# Fitting a minibinder to adenylyl-sulfate kinase

The binder covers a mostly helical surface of adenylyl-sulfate kinase from Chitinophagaceae. Small and hydrophobic residues run along one helix of this surface, with arginines and histidines among them, and a tryptophan and a leucine near the C-terminus extend the patch.

Target sequence: MHLLQFTGLSGAGKTTIARSIKTALEAQGQPVAIIDGDVYRKNLCADLGFSAAHRLENIRRLGAVAHGFVCRGSIAIVAAINPYESGRRHMVHAYGARTVWLDCPLEVLQLRDTKGLYRRAALPEGHQEKIYNLTGVNDPYERPAAADLILHTGHESVDASVSRLLDFIRQCPPTRCPEWLRSE

Starting minibinder, 66 residues: QHHSGGGDDDMNKELARELIKRMKDYEKKFEEYEKNPDDEEAKKEFKKYFREFDELFERFLKNIFQ

In silico complex, binder last:
């Protein structure tokens, strides 16, 4: 079983690729859990804002959730921006997670703007729709130094990225988890 | 006690709070087990901890992701 941590800017394809992987693997009988950062910010992480410390704590909580699913026999995918190298390193140290970087150039994301977030970040100061905490624009994103897999989602089709990730999953060593927890 | 109304929000917040408290120790408990993975007492202790965590987590999921 594997714990995969995604990292990548908003709009880079994290949710789309996670859902496609889940569909493909579950068709083969492998359970997959997607730990979506935006979903969990509405409940488990609702107390967290967007300071650096809170973004790191968010990742730490998602990591514990994901490892719990791995111990129950699922592949777990943490689908979050995951902007800091220290947070990614922690997930690797604590659980043996594999890092998948969805690398999409900012200019491509700004043109796609599928959620309208980049438009809102660009609004004038004081505009009621303006956002001030978009990672990669208003807040820092640290490019991964040691990703296990890079998906070039600015240039690849979704199908190509999914195929490369499936091949990676088949070849990578499993996450550290007591096997005796998965029985019964 | 058995009254309803706005209790679902309060229950979800309390479940989240309890999970967050357990998560602070989760990494440490797993690390302690990993130092002695073949020790039967270490296995027993982590298994008990994990089952308690997992039961609480299942309650949380049912309340959030109906």
């Amino acid at each position: 079983m594997h714990l995969l941590q995604f990292t990548g800017l908003s709009g880079a394809g994290k949710t789309t690729i996670a859902r496609s992987i889940k569909t493909a693997l579950e068709a083969q009988g492998q359970p997959v859990a997607i730990i979506d950062g935006d979903v969990y910010r509405k409940n488990l992480c609702a107390d967290l804002g967007f300071s650096a410390a809170h973004r790191l704590e968010n990742i730490r909580r998602l990591g514990a959730v994901a490892h719990g699913f791995v111990c129950r026999g699922s592949i777990a995918i943490v689908a979050a921006i995951n902007p800091y190298e220290s947070g990614r390193r922690h997930m690797v140290h604590a659980y043996g997670a594999r890092t998948v970087w969805l690398d999409c150039p900012l200019e491509v994301l700004q043109l796609r703007d599928t959620k309208g977030l980049y438009r809102r970040a660009a609004l004038p100061e004081g505009h009621q729709e303006k956002i001030y905490n978009l990672t990669g624009v208003n807040d820092p994103y640290e490019r991964p130094a040691a990703a296990d897999l890079i998906l070039h989602t600015g240039h690849e089709s979704v199908d190509a990225s999914v195929s490369r990730l499936l091949d990676f999953i088949r070849q990578c060593p499993p996450t550290r988890c007591p096997e005796w927890l998965r029985s019964e | 006690q058995h009254h309803s109304g706005g209790g679902d929000d309060d229950m979800n917040k309390e479940l989240a709070r309890e999970l967050i408290k357990r998560m602070k120790d989760y990494e440490k408990k797993f690390e302690e087990y990993e130092k002695n993975p073949d020790d039967e007492e270490a296995k027993k202790e982590f298994k008990k901890y994990f089952r308690e965590f997992d039961e609480l987590f299942e309650r949380f999921l049912k309340n959030i992701f109906q």

None of these binders has been made or tested; all structures and outcomes are computed.

The binder's first helix lays M23, Y26 and F30 across target L44, A64, H67 and Y95. Its second helix sets F50 against target G68 and C71, and F57 against target V65 and F69. Each trial makes substitutions in the running best, which is initially this design.

## Trial 1: K43F, K47Y, F50W

With K43F, K47Y and F50W in the second helix, predicted binding is weaker. Binder Y47 gains a hydrogen bond to target H67, and W50 trades target R72 for H67. Elsewhere, binder F30 and F46 lose target P178, so the added bulk may unsettle neighbouring contacts. The starting design stays.

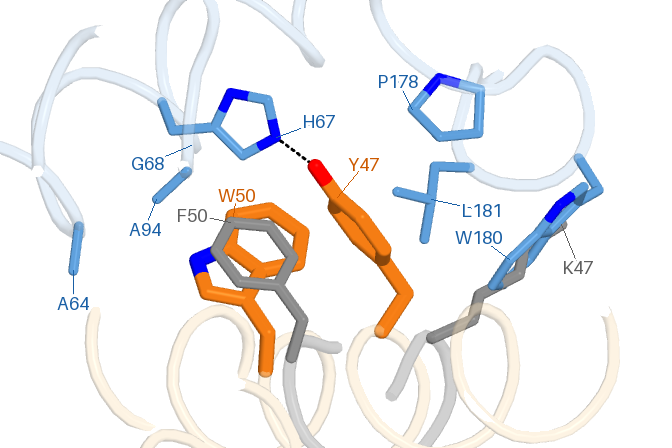
F50W and K47Y near target H67, W180 and L181, with the old binder laid onto the new pose, old side chains gray, new ones orange and target residues blue. These views use one predicted model apiece and draw its polar contacts as dashes; a bond that most other predictions lack is treated as absent in the text.

## Trial 2: I20Y, Y26Q, E27D

The first-helix substitutions I20Y, Y26Q and E27D make the design far less likely to bind, by the model, and are discarded. Beforehand, binder I20 touches target R61, Y26 hydrogen-bonds to target H67, and E27 pairs with target R60. The variant cannot be placed reliably, leaving the cause unknown.

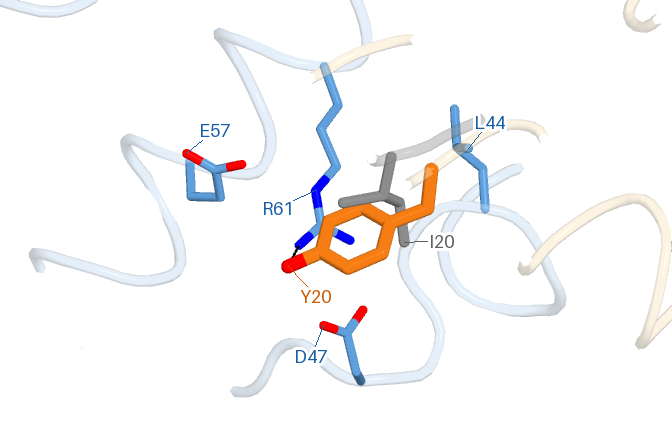
I20Y beside target L44, D47, E57 and R61.

## Trial 3: E27P, K43R, D54M

E27P, K43R and D54M give a design that is predicted to bind more tightly, and it becomes the running best. Binder P27 still touches target H90 but gives up the hydrogen bond to it and the salt bridge to R60. Binder R43 stays against target W180. Binder M54 replaces a salt bridge to target R72 with packing against G68 and R72.

Methionine may usefully cover the surface that glycine leaves exposed, though its share cannot be separated. Proline usually disrupts helices, so its acceptance here is surprising.

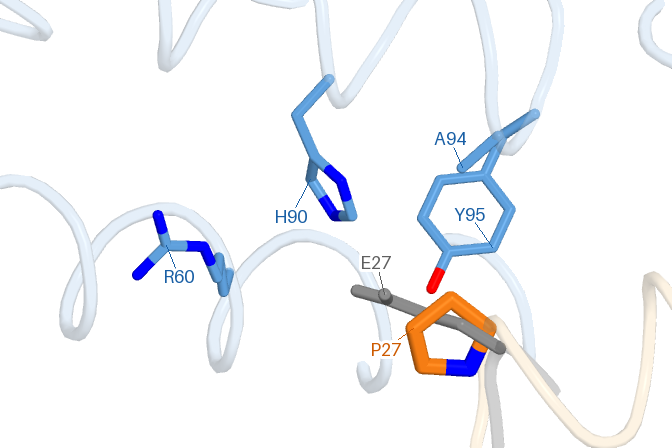
E27P beside target R60, H90, A94 and Y95.

## Trial 4: F30D, F60M

Predicted binding is far weaker with F30D and F60M, and neither is kept. In the running best, binder F30 lies against target H67, R176 and P178, and binder F60 against target N43 and L44. No dependable arrangement emerges for the variant. Burying aspartate's charge where a ring sat is a plausible cost.

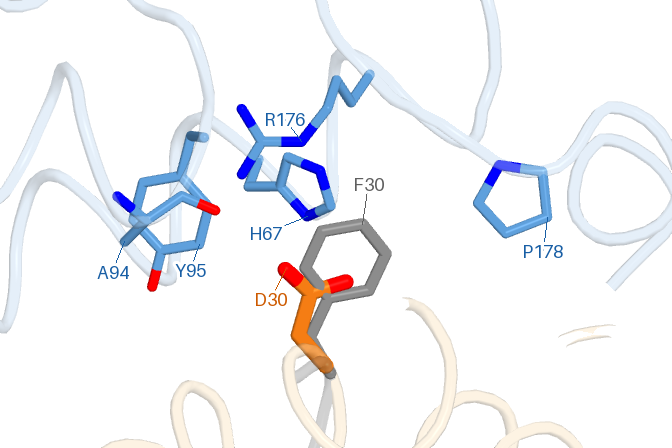
F30D near target H67, R176 and P178, with the variant laid onto the earlier design's pose.

## Trial 5: I20W, P27I, F30H

The variant carrying I20W, P27I and F30H is far inferior by the score and is dropped. The replaced residues meet target R61, H90 and H67, respectively. Larger side chains at 20 and 27 might crowd the first helix, and histidine makes 30 more polar, but the modelled complex is too uncertain to tell.

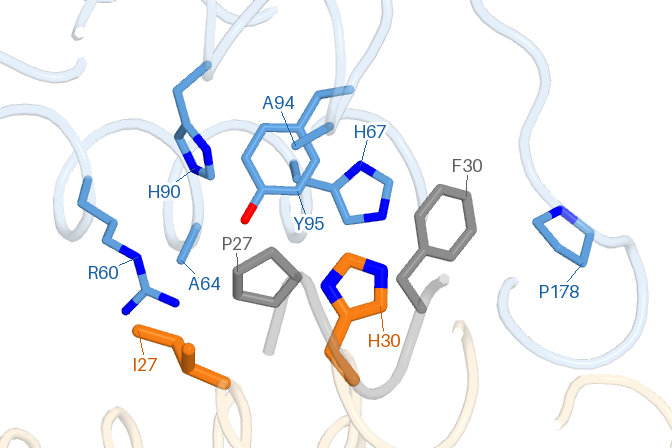
F30H and P27I among target H67, H90, Y95 and P178.

## Trial 6: Y26F, R43Q

With Y26F and R43Q, the design is expected to be a much weaker binder, so the running best stands. Phenylalanine lacks the hydroxyl that lets binder Y26 hydrogen-bond to target H67, and glutamine removes a positive charge beside target W180. Either could matter, and the variant has no trustworthy placement to distinguish them.

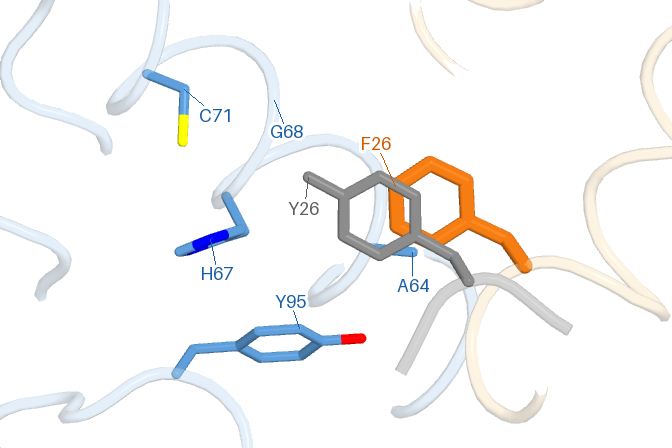
Y26F beside target A64, H67 and Y95.

## Trial 7: E34D, R43Y, F57Y

E34D, R43Y and F57Y leave the design far less likely to bind, by the model, and none carries forward. They shorten the acid paired with target R176, put a ring beside target W180, and add a hydroxyl near hydrophobic target V65 and F69. Where the new side chains settle is unresolved.

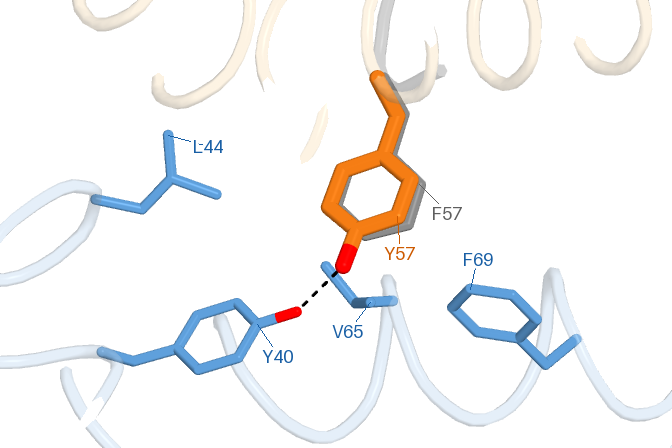
F57Y among target Y40, L44, V65 and F69.

## Trial 8: L19Y, E34S, E58Q

The combination of L19Y, E34S and E58Q is predicted to bind much more weakly and is set aside. Binder Y19 keeps target L44 and adds V65, but S34 and Q58 lose the salt bridges to target R176 and R72. Removing both acids may be costly beside these arginines, although the larger residue at 19 could also contribute.

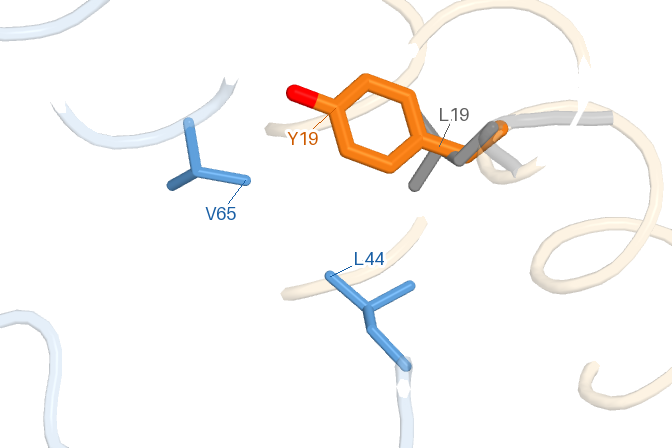
L19Y beside target L44 and V65.

## Trial 9: F46E, F50V

By the score, F46E with F50V is far inferior, and the running best is unchanged. Binder F50 spans target G68, C71, R72, L181 and E184, whereas valine reaches only C71. Position 46 moves from target L181 to W180, and binder E34 loses its salt bridge. Removing both rings probably leaves this patch poorly filled.

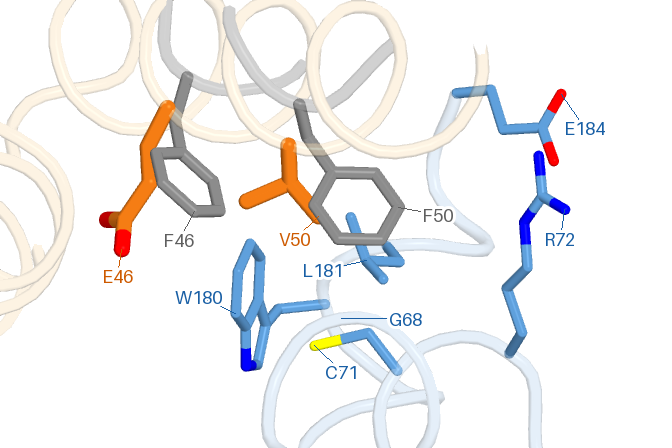
F50V and F46E near target G68, C71, W180 and L181.

## Trial 10: I20V, Y26F, E34K

I20V, Y26F and E34K make predicted binding much weaker and are rejected. Valine shortens the side chain against target R61, phenylalanine again removes the hydroxyl directed at target H67, and lysine puts a like charge near target R176. These are only plausible costs, because the model finds no reliable fit.

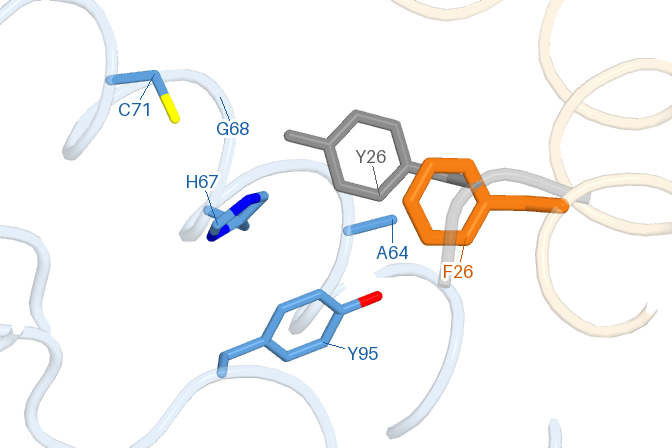
Y26F near target A64, H67, G68 and Y95.

## Trial 11: F50Y, E58L

With F50Y and E58L, the design is expected to be a stronger binder and becomes the running best. Binder Y50 keeps target G68, C71 and L181, lets go of R72 and E184, and adds a hydrogen bond to the G68 backbone. Binder L58 only grazes target R72, where glutamate formed a salt bridge, while binder F57 gains target L44.

Glycine leaves its backbone accessible, so tyrosine may suit this spot by combining a ring with a polar anchor. Its effect is not isolated from that of E58L.

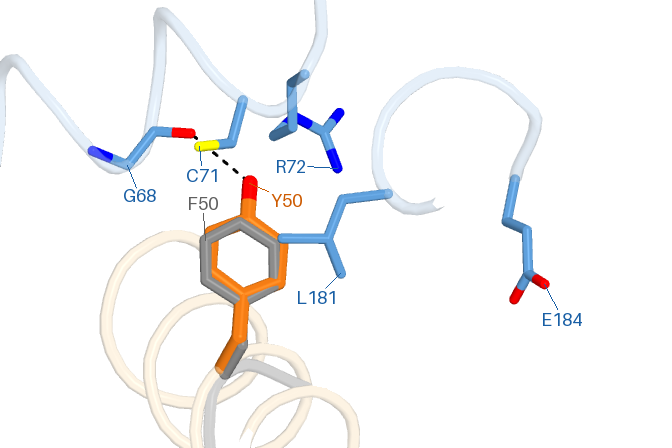
F50Y among target G68, C71, R72, L181 and E184.

## Trial 12: I20V, F30A, I64S

A design with I20V, F30A and I64S is predicted to bind far more weakly and is not retained. Binder V20 still meets target R61. Binder A30, however, merely brushes target H67, whereas the ring also reached R176, C177 and P178. Binder S64 nearly loses target N43, and E34 loses its salt bridge. Thinner packing at both ends of the interface is a likely explanation.

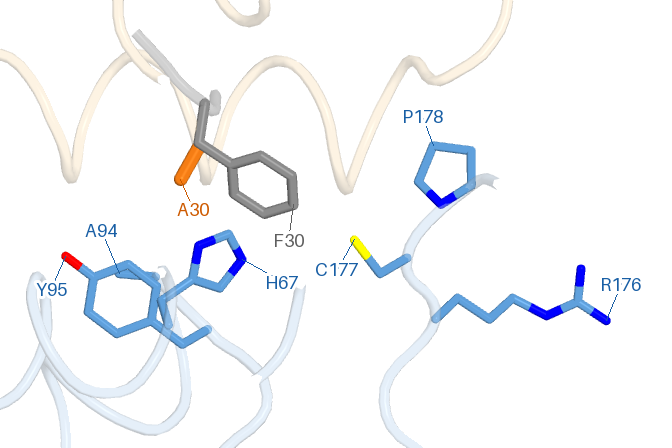
F30A near target H67, R176, C177 and P178.

## Trial 13: Y26L, F57I, L58W

Y26L, F57I and L58W are together far inferior by the score, so the running best holds. Binder L26 keeps target Y95 but loses A64 and the H67 hydrogen bond. Binder I57 only skims target V65, where phenylalanine also covered Y40, L44 and F69. New contacts, including binder W58 against target R72 and a hydrogen bond from binder Y50 to target H67, apparently cannot compensate.

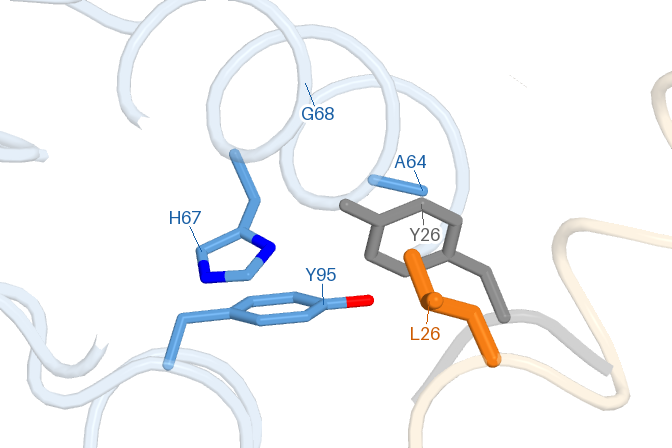
Y26L beside target A64, H67, G68 and Y95.

## Trial 14: Y26R, E34D, Y50F

Predicted binding is much weaker after Y26R, E34D and Y50F, and all are dropped. Binder R26 still hydrogen-bonds to target H67 but no longer packs against it. The shorter D34 hardly reaches target R176, and F50 gives up the bond to the target G68 backbone. A hydrogen bond from 26 therefore seems insufficient to offset the combined losses.

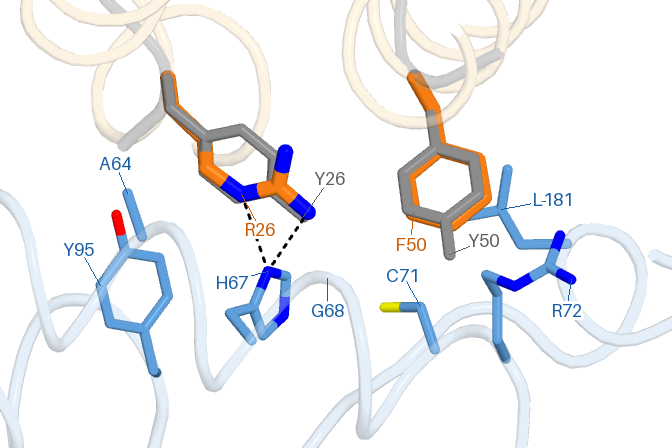
Y50F and Y26R among target A64, H67, G68 and C71.

## Trial 15: F30Y, F65M

F30Y and F65M leave predicted binding about the same, and the running best stays. Binder Y30 keeps target H67 and P178 and hydrogen-bonds to the R176 backbone, while binder M65 loses phenylalanine's contact with target V39. A gain and a loss may cancel, or both may matter little.

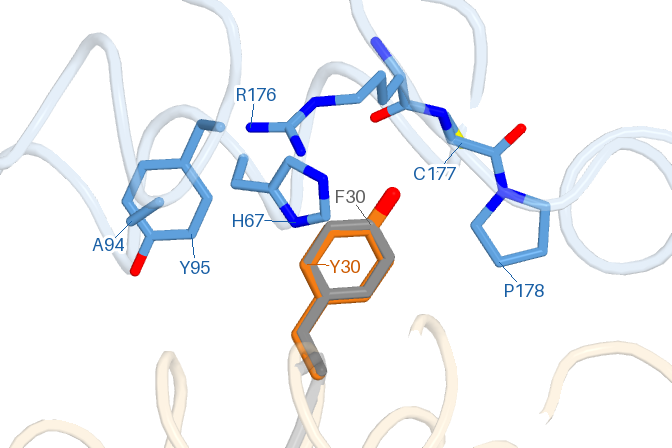
F30Y beside target H67, R176 and P178.

## Trial 16: E34N, K47W, Y50E

By the model, E34N, K47W and Y50E make binding far less likely, and they are discarded. Binder positions 34 and 47 lose their salt bridges to target R176 and E184, although W47 still rests on target W180. Binder E50 makes only glancing contact with target G68, C71 and R72. Glutamate probably cannot replace a ring on this largely nonpolar spot.

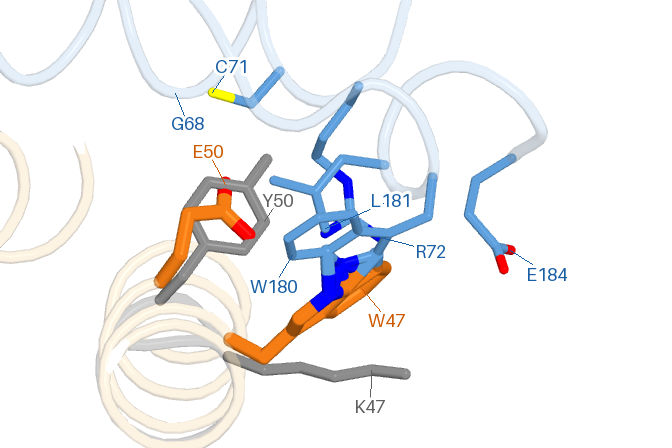
Y50E and K47W near target G68, C71, W180 and E184.

## Trial 17: S4P, F30Y, F57L

The design with S4P, F30Y and F57L is superior by the score and becomes the running best. Binder position 4 lies in a loop, with no lasting target contact before or after. Binder Y30 keeps only target H67, L57 keeps only target V65, and E34 loses its salt bridge, while binder L61 gains target F69.

These contacts do not readily explain the gain. F30Y also appears in the neutral trial 15, which hints at a role for S4P or F57L without proving it.

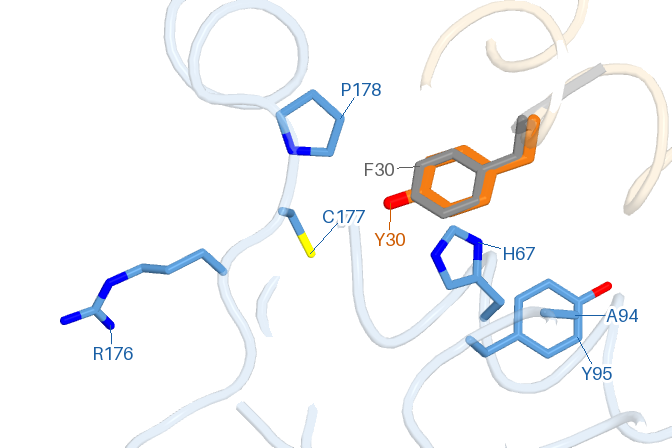
F30Y near target H67, A94, Y95 and R176.

## The resulting design

The overall best comes from trial 17 and is predicted to bind far more tightly than the start, with a confidently modelled interface. It carries S4P, E27P, F30Y, K43R, F50Y, D54M, F57L and E58L.

Final sequence: QHHPGGGDDDMNKELARELIKRMKDYPKKYEEYEKNPDDEEARKEFKKYYREFMELLLRFLKNIFQ

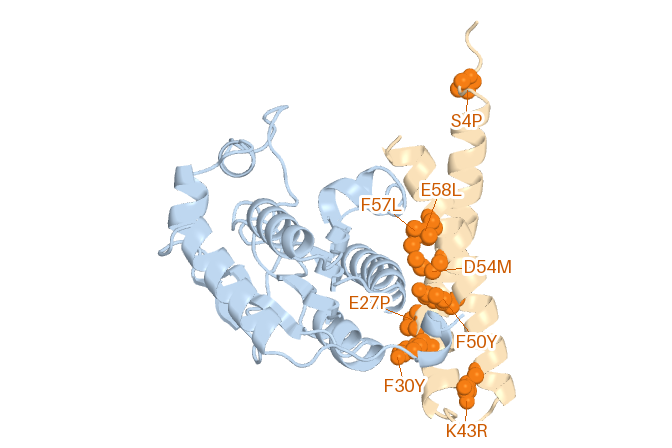
The whole final complex, with the target pale blue, the binder pale orange and side chains that differ from the start as orange spheres.

## What this target wants from a binder

Every trial combines substitutions, so preferences at single positions are inferences. The predictions favor aromatic rings at binder 26, 30 and 50, around target H67 and G68. Tyrosine at 26 supplies both packing and a hydrogen bond, and every variant replacing it has much weaker predicted binding. Position 30 accepts phenylalanine or tyrosine, while 50 appears best served by a tyrosine that reaches the target backbone.

The predictions also favor nonpolar side chains along the second helix: methionine at 54 and leucines at 57, 58 and 61, over target V65, G68, F69 and R72. Binder L19, M23 and F60 cover target L44, while binder Y33, R43 and K47 meet target W180.

Several salt bridges seem expendable, since those from binder 27, 34, 54 and 58 each disappear in an improved design. Added bulk alone is no dependable help. Above all, the predictions favor avoiding small or charged replacements for the three central rings.